Engineer: The target is a response regulator receiver domain-containing protein from Aquabacter: MSDAPSILICDDEADLAAELGEYMSANGWIAMVATSAPDALAVLEGGVTPTCLLTDLRIAEYDGAELVTAARSLPPALQPQIFVMMTGHVVDASEAADFGVDLLYLKPIDPDAILGDICAALSRRNAGKVEG

The starting nanobody, numbered sequentially, is: QVQLQESGGGLVQAGGSLRLSCAASGSISSIIASGWYRQAPGKEREFVAGIDIAGDTRYADSVKGRFTISRDNDTVYLQMNSLKPEDTAVYYCAALSIELGRVLRVKVYWGQGTQVTVSS

Co-folded model of the target and the binder:
């Protein structure tokens, strides 16, 4: 198992998801892309636990919020540490807690900003774990 | 295109046993995990059992001790003992494959399902 952080990107627009994944990979992350919510959930259920789950709110006919809910219902050892959601709706941008995610972004997104925020959130969690 | 096909389902009385098999119609490279899922009428699909390439297994709490997943080359099995009426569902096999590259592309192959019915 690599010590590098990993991200599972769930988005039905495979080429756009791959572009973000390539950006993450260029920055030292292991990037995985799933194009449906059932596929993404199967990755988690199979014991492939990414550091971060990043999902679009709308994944074709699937609801990314339901994916997050299902992932949070897994045993703790199978859950990603950081949950990120992207949305095209303005009304959704301010309410990350309502979706059960750590970070919520309105499209179009800035990959540098997302990466920076994910790294900060991960550092916060690791620092709390050591101090706890 | 590669397809998964389940077999071994059927009708069985409570306390009985069934053995499900899952075979691919061709080769699937880069499989890192295989598993079984089930879906009862009116319920969401749920994970039942999984086995990774190292042979490590994982089970849902509801089937622990009664079900055993195993793999022999390209065939994945689910031995189901001490069956209960609440085990009644359509059972699906799944194979998790990863296309290697700078970005790992996830592909999950799903079977069409096999009915398991446990009568009281």
């Amino acid at each position: 198992m690599s010590d590098a952080p990993s991200i599972l990107i769930c988005d039905d627009e495979a080429d756009l998801a791959a572009e973000l994944g390539e950006y993450m990979s260029a920055n030292g992350w292991i990037a995985m892309v799933a194009t449906s919510a059932p596929d993404a959930l199967a990755v988690l259920e199979g014991g492939v636990t990414p550091t971060c789950l990043l999902t679009d709110l709308r994944i074709a006919e699937y609801d990314g919020a339901e994916l997050v809910t299902a992932a949070r219902s897994l045993p703790p050892a199978l859950q990603p540490q950081i949950f990120v959601m992207m949305t095209g709706h303005v009304v959704d941008a301010s309410e990350a807690a309502d979706f059960g995610v750590d970070l919520l972004y309105l499209k179009p997104i800035d990959p540098d900003a997302i990466l920076g925020d994910i790294c900060a959130a991960l550092s916060r969690r690791n620092a709390g774990k050591v101090e706890g | 295109q590669v397809q998964l096909q389940e077999s071994g389902g059927g009708l069985v009385q409570a306390g009985g046993s069934l053995r499900l098999s899952c075979a691919a119609s061709g080769s699937i490279s880069s499989i890192i995990a295989s598993g079984w899922y089930r879906q009862a009428p009116g319920k969401e699909r749920e994970f039942v059992a999984g086995i990774d390439i190292a042979g490590d297994t994982r089970y849902a709490d509801s089937v622990k001790g009664r079900f055993t997943i195993s793999r022999d080359n390209d065939t994945v099995y689910l031995q189901m003992n001490s069956l209960k009426p609440e085990d009644t569902a359509v059972y699906y096999c799944a194979a998790l494959s990863i296309e290697l590259g700078r970005v790992l592309r996830v592909k999950v192959y799903w079977g069409q399902g096999t009915q398991v019915t446990v009568s009281s």

All structures and binding effects here are computed, not measured.

The first trial makes I98->A, R102->L and V108->L in the binder's CDR3. I98 and R102 graze target M32 and S25 respectively, while V108 rests against D39 and A42. Do you estimate that this strengthens, weakens or preserves binding?

Analyst: Weakens it greatly, by this estimate. No reliable pose emerges, so contacts cannot explain the loss. The starting design remains our reference.

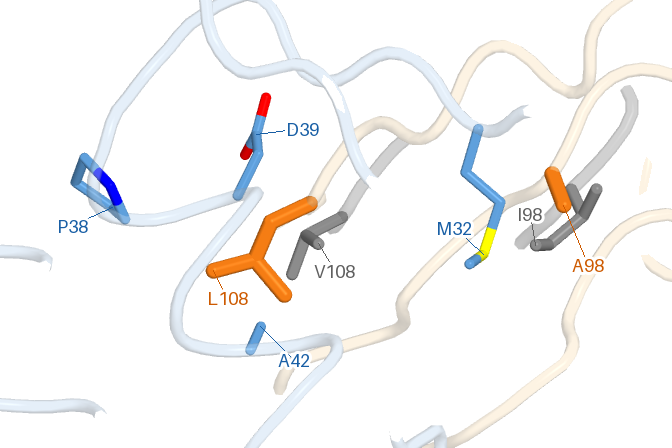
V108->L and I98->A near target M32, D39 and A42, with old side chains gray, new ones orange and target residues blue. Throughout, dashed lines are the polar contacts of just the one model drawn; the discussion ignores those that don't recur across predictions.

Engineer: A33 in the binder's CDR1 only brushes target G46, as R102 does S25. Does A33->I with R102->L weaken the interaction?

Analyst: No, the predicted interaction tightens, and this becomes the reference. I33 packs against the target loop at G46. L102 lies against helix residues E22 and S25, its backbone hydrogen-bonding to S25. Added nonpolar packing at either position may explain the gain, although binder V106 loses its packing with V33 and A34.

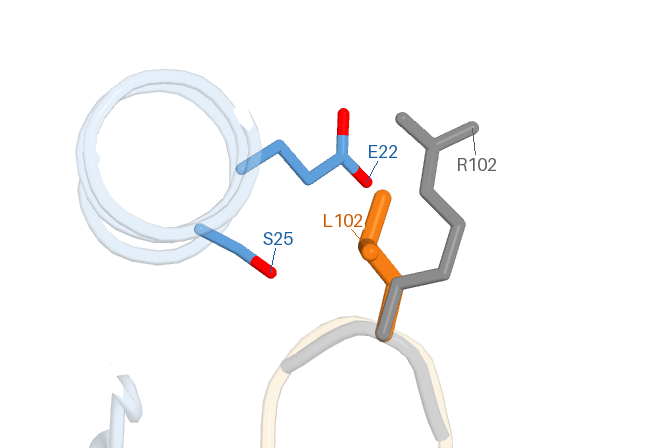
R102->L beside target E22 and S25.

Engineer: Do I33->L and L102->F, at those contacts with target G46, E22 and S25, compromise recognition?

Analyst: Yes, predicted recognition suffers badly. The contacts persist, and F102 even reaches target A26, so they offer no clear explanation.

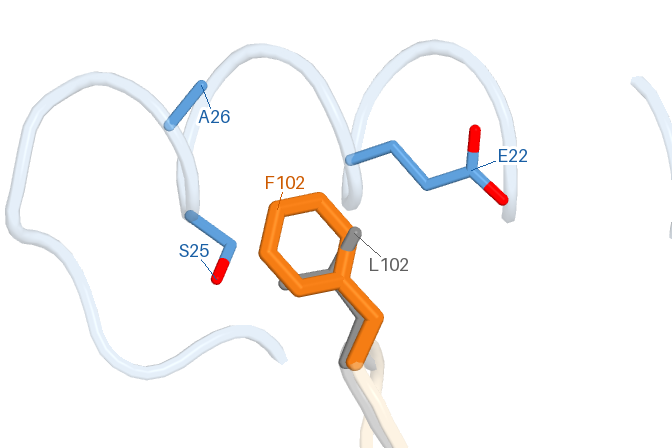
L102->F beside target E22, S25 and A26.

Engineer: Back on the reference, L102 meets target E22 and S25, and V108 meets D39. What is your estimate for L102->F with V108->F?

Analyst: Much weaker predicted binding, with no dependable pose. An aromatic ring may be too bulky against either target helix, but the two effects cannot be separated.

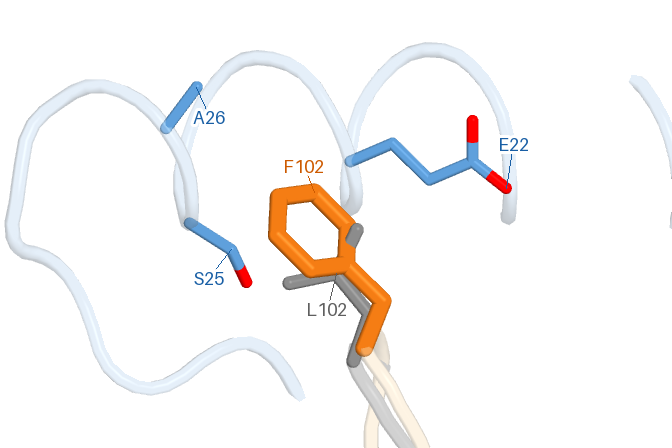
L102->F with target residues E22, S25 and A26.

Engineer: R58 in CDR2 hydrogen-bonds to the backbone of target E45 and touches E45 and L78. Does R58->S, with V108->K at the D39 contact, weaken the interaction?

Analyst: Yes, severely in the prediction, which cannot place the binder confidently. Serine probably lacks arginine's reach, and lysine may be too long for position 108 despite the nearby negative charge.

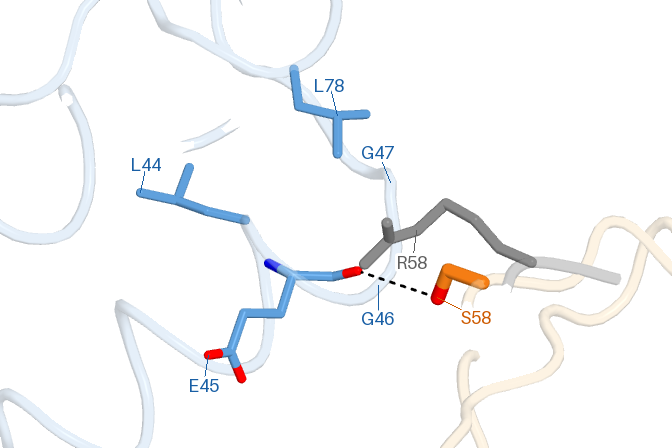
R58->S near target E45, G46 and L78.

Engineer: I32 in CDR1 grazes target V48, while V103 in CDR3 nestles among G21, E22, A31 and V33. Do I32->M and V103->N compromise recognition?

Analyst: Yes, modelled recognition is heavily compromised, and the pose is uncertain. A polar amide may be poorly suited to the largely nonpolar spot between helix and strand, though M32 on the binder could contribute.

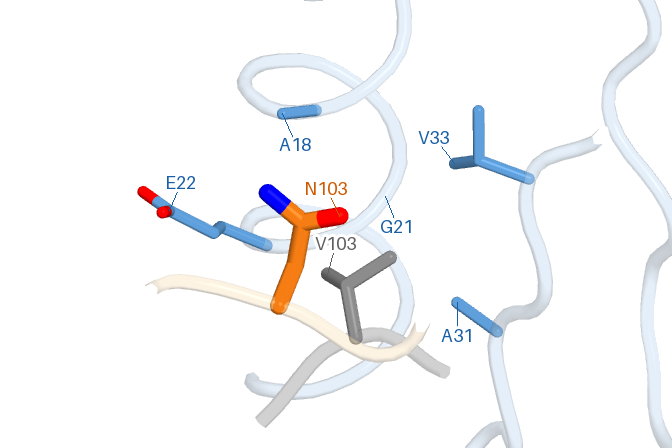
V103->N among target G21, E22, A31 and V33.

Engineer: Next come L102->M, V103->P and R105->Y. L102 contacts target E22 and S25, V103 occupies that helix-strand spot, and R105 skims A14, D15, A18 and V33. Is binding strengthened, weakened or preserved?

Analyst: Sharply weakened, by this estimate. M102 keeps only its S25 packing, P103 trades E22 for A18, and Y105 settles on V33. The lost S25 hydrogen bond and proline's backbone constraint may outweigh the added packing.

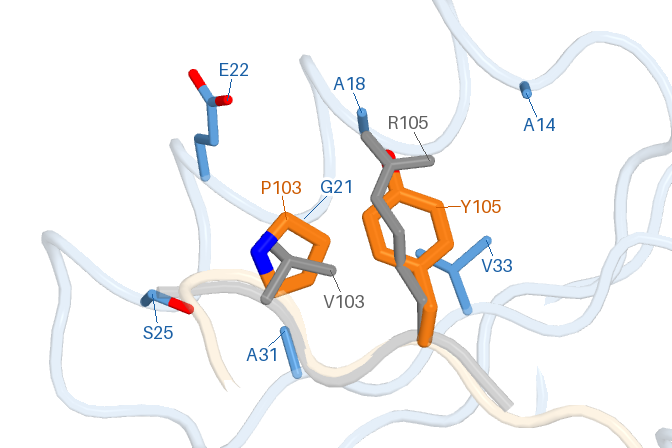
V103->P and R105->Y near target A18, G21, A31 and V33.

Engineer: Binder R58 holds target E45 and L78. L104 in CDR3 lies against M32 and forms backbone hydrogen bonds with strand residues A31 and V33. Do R58->Y and L104->F weaken the interaction?

Analyst: Yes, the computed interaction is far weaker. F104 preserves the strand pairing and adds target I30, but Y58 touches only G47. Losing arginine's hydrogen bond is a plausible cause, though it is not isolated here.

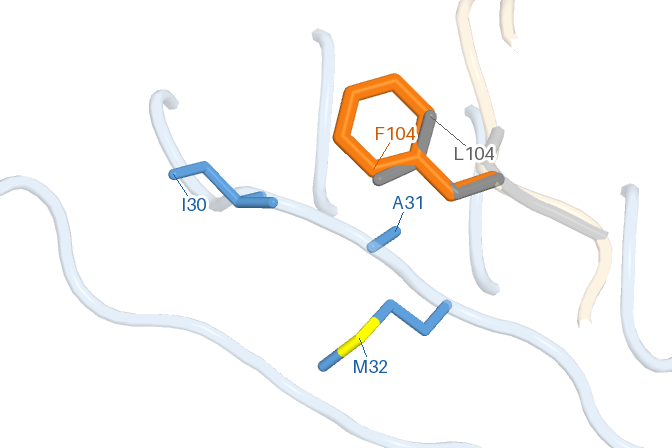
L104->F beside target I30, A31 and M32.

Engineer: V106 in CDR3 pairs with the backbone of target V33 and touches V43. Does V106->R, with L102->N at the E22 and S25 contact, compromise recognition?

Analyst: Yes, predicted recognition falls steeply, leaving no trustworthy pose. Both substitutions replace nonpolar side chains, and burying arginine's charge beside V43 may be especially costly.

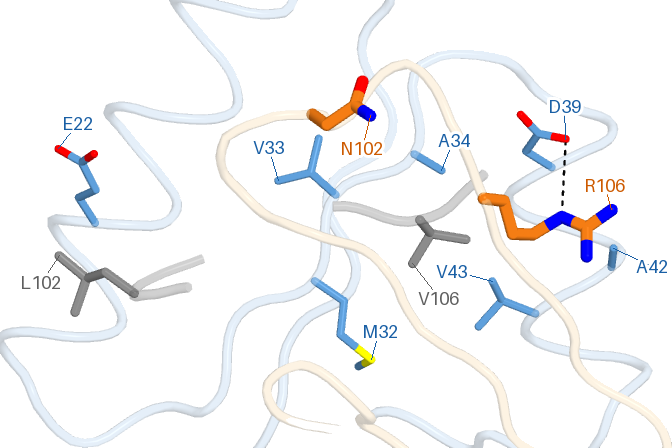
V106->R and L102->N near target E22, V33 and V43.

Engineer: Binder I33 contacts target G46, L96 in CDR3 contacts V43, and R105 skims the patch around A18 and V33. How do you expect I33->Y, L96->D and R105->A to affect binding?

Analyst: I expect a large loss, and no convincing pose is found. Aspartate would bring a charge against nonpolar V43 on an already acidic helix, which is one possible cause.

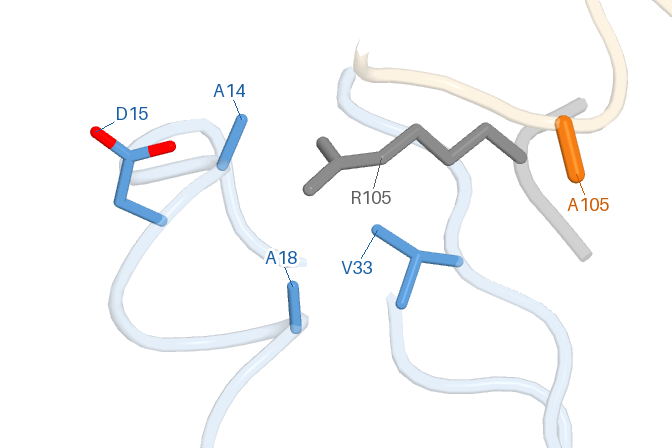
R105->A, overlaid on the earlier design's pose, near target A14, D15, A18 and V33.

Engineer: D56 in CDR2 has no lasting target contact, R105 only skims that same patch, and V108 leans on target D39. Do D56->T, R105->F and V108->A weaken the interaction?

Analyst: No, the modelled interaction tightens, and all three enter the reference. F105 packs against target A18 and V33, and the A108 backbone hydrogen-bonds to D39. Binder K107 gains a salt bridge with D39 and V106 regains A34, while T56 still makes no steady contact. The ring may cover the nonpolar patch while alanine lets the loop approach D39, but no substitution can take sole credit.

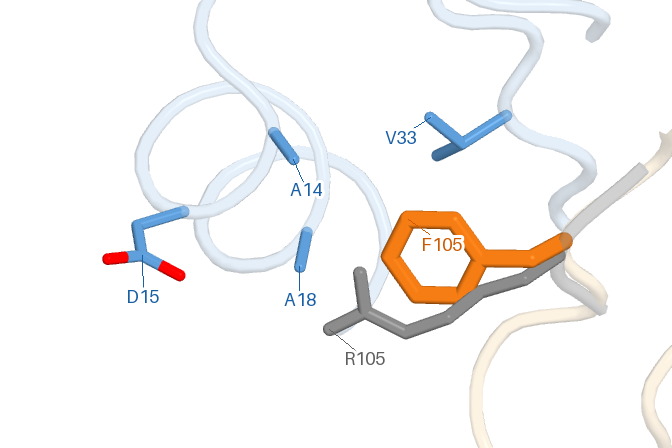
R105->F near target A14, D15, A18 and V33.

Engineer: In this new reference, I33 meets target G46, L96 meets V43, and V103 sits among G21, E22, A31 and V33. Do I33->L, L96->E and V103->W compromise recognition?

Analyst: Yes, drastically in the prediction, with no reliable placement. Tryptophan may overfill valine's space, and glutamate probably suits V43 poorly.

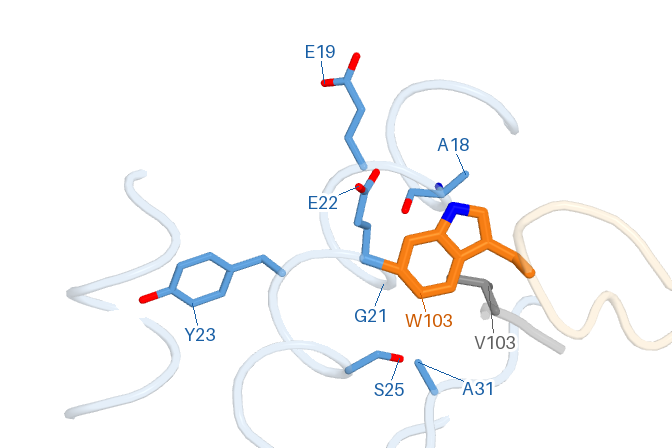
V103->W near target A18, G21, E22 and A31.

Engineer: S97 in CDR3 has no steady target contact, while F105 covers target A18 and V33. What is your estimate for S97->F with the reversion F105->R?

Analyst: Binding weakens greatly, by this estimate. F97 finds no lasting partner, and R105 merely brushes A14, A18 and V33. That supports a role for the ring at 105, although F97 could also disturb the loop.

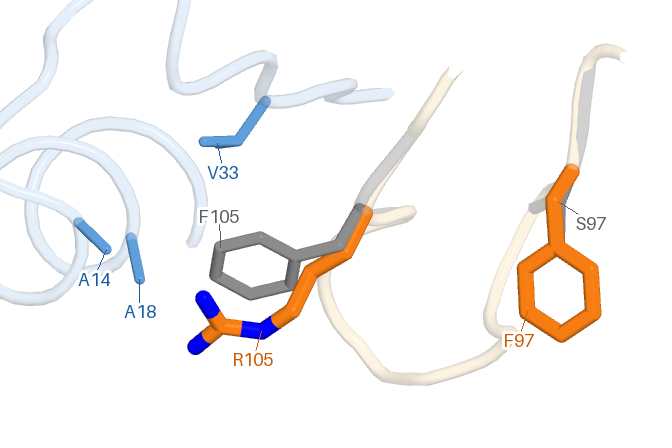
F105->R and S97->F, with target A14, A18 and V33.

Engineer: Binder L96 and V106 share target V43, V106 also engages V33 and A34, and L102 meets E22 and S25. Do L96->M, L102->W and V106->R weaken the interaction?

Analyst: Yes, the predicted loss is large and the pose unresolved. Arginine at 106 is again a suspect, though again it comes with other changes.

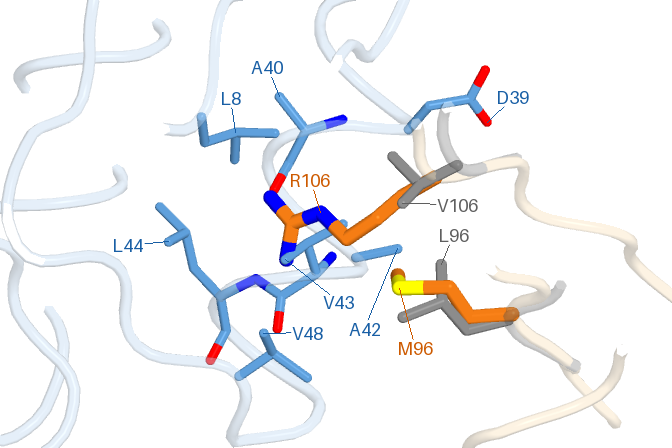
V106->R and L96->M, overlaid on the earlier design's pose, near target D39, A42 and V43.

Engineer: Binder R58 bonds to target E45, while L104 and V106 pair with the strand, their side chains touching M32, A34 and V43. Do R58->K, L104->V and V106->T compromise recognition?

Analyst: Yes, computed recognition is far poorer. The strand pairing survives, T106 adds a hydrogen bond to V33, and L96 gains A42. However, K58 keeps L78 without the E45 bond, T106 loses A34, and the K107 salt bridge disappears. Even similar side chains seem unable to reproduce the fit around the strand.

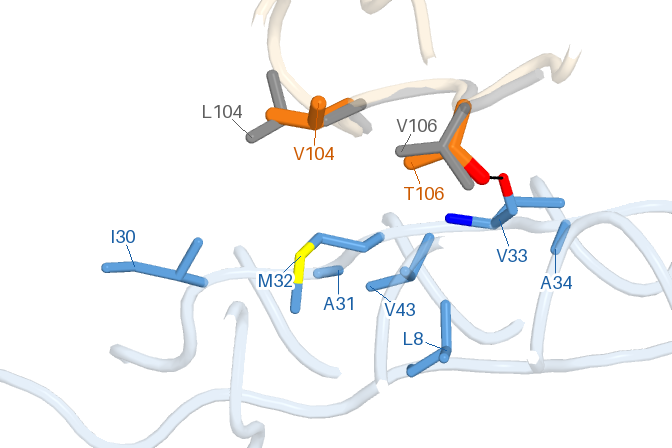
V106->T and L104->V near target M32, V33, A34 and V43.

Engineer: With R58 on target E45 and L78, and L96 on V43, do R58->Y and L96->F strengthen, weaken or preserve binding?

Analyst: They weaken it severely, by this estimate. Y58 has no stable target contact, and F96 shifts from V43 to A42. New packing between binder A108 and D39 apparently cannot replace what is lost.

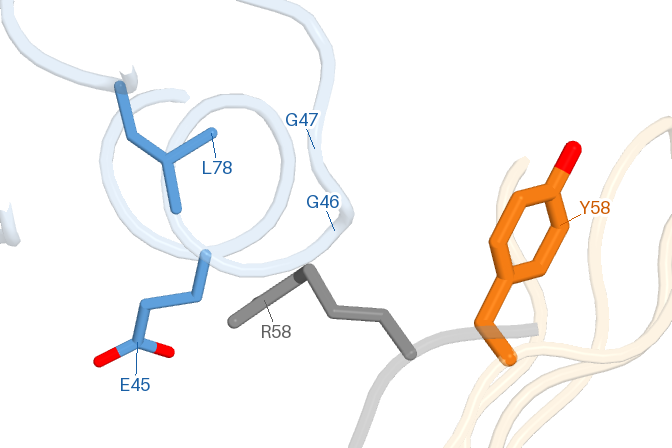
R58->Y near target E45, G47 and L78.

Engineer: Does L96->V at the target V43 contact, together with F105->P at the A18 and V33 patch, weaken the interaction?

Analyst: Yes, the predicted interaction weakens, though less drastically. V96 touches A42 instead of V43, P105 only grazes V33, and binder V103 loses A31, while A108 gains packing with D39. Reduced nonpolar coverage is the likely reason.

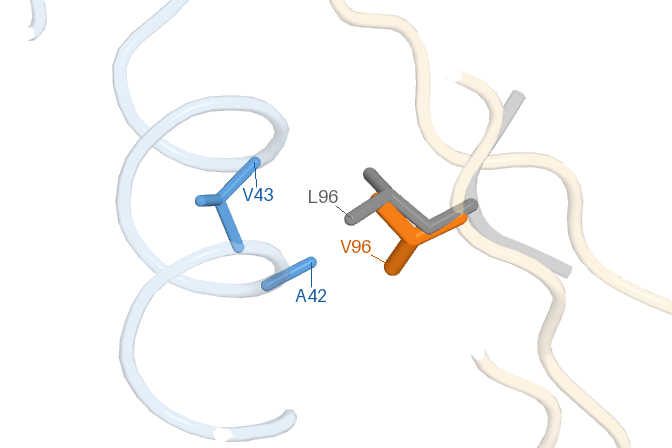
L96->V beside target A42 and V43.

Engineer: Binder L102 meets target E22 and S25, F105 covers A18 and V33, and V106 lies against A34 and V43. Do L102->Q, F105->Y and V106->F compromise recognition?

Analyst: No, predicted recognition is essentially unaffected, so the reference stays. Q102 retains leucine's contacts, and Y105 keeps V33 but loses A18. F106 maintains the backbone pairing and V43 while exchanging A34 for M32, and framework F47 loses target E45. These positions appear to tolerate this combination, though gains and losses could be cancelling.

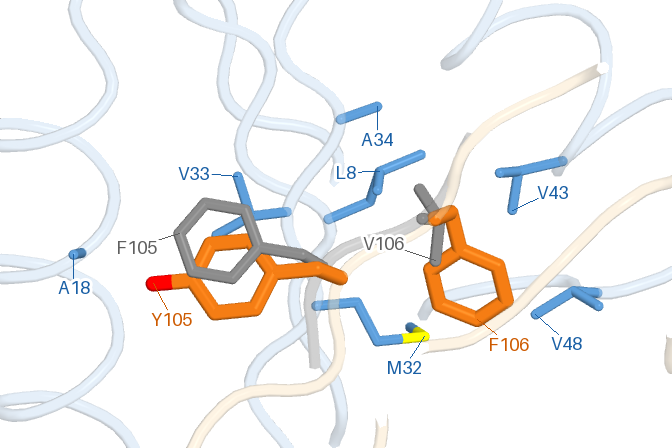
V106->F and F105->Y near target A18, M32, V33 and V43.

Engineer: Which design is best overall?

Analyst: The one carrying A33->I, D56->T, R102->L, R105->F and V108->A. It has a confidently modelled interface and is predicted to bind far better than the start: QVQLQESGGGLVQAGGSLRLSCAASGSISSIIISGWYRQAPGKEREFVAGIDIAGTTRYADSVKGRFTISRDNDTVYLQMNSLKPEDTAVYYCAALSIELGLVLFVKAYWGQGTQVTVSS

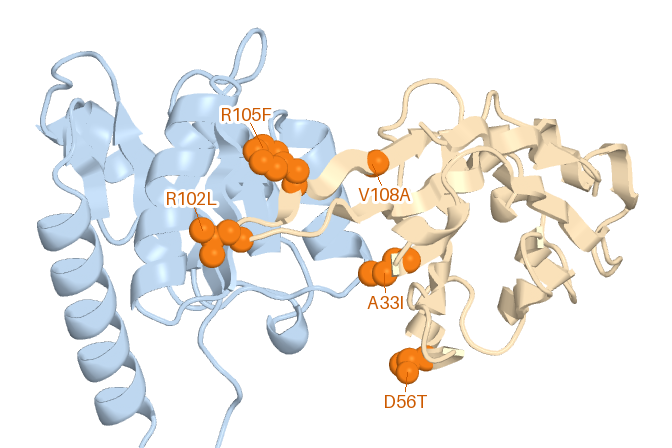
The final complex, with the target pale blue, the binder pale orange and side chains that differ from the start as orange spheres.

Engineer: What does this target want from a binder?

Analyst: The predictions favor a CDR3 whose backbone at 104 and 106 pairs with the target strand at A31 and V33, surrounded by nonpolar packing. That means leucine at 96 against V43, compact valine at 103 between helix and strand, leucine at 104 against M32, an aromatic ring at 105 over V33, and a hydrophobic side chain at 106. Position 102 meets E22 and S25 with leucine, or with glutamine in one combination.

At the edges, they favor small alanine at 108 and lysine at 107 engaging target D39, isoleucine at 33 against G46, and arginine at 58 joining framework Y37 and F47 around E45.

They disfavor charge at 96 or 106, large side chains at 108, aromatics at 102, and replacing R58 or V103. Because every trial combines substitutions, each of these preferences remains an inference.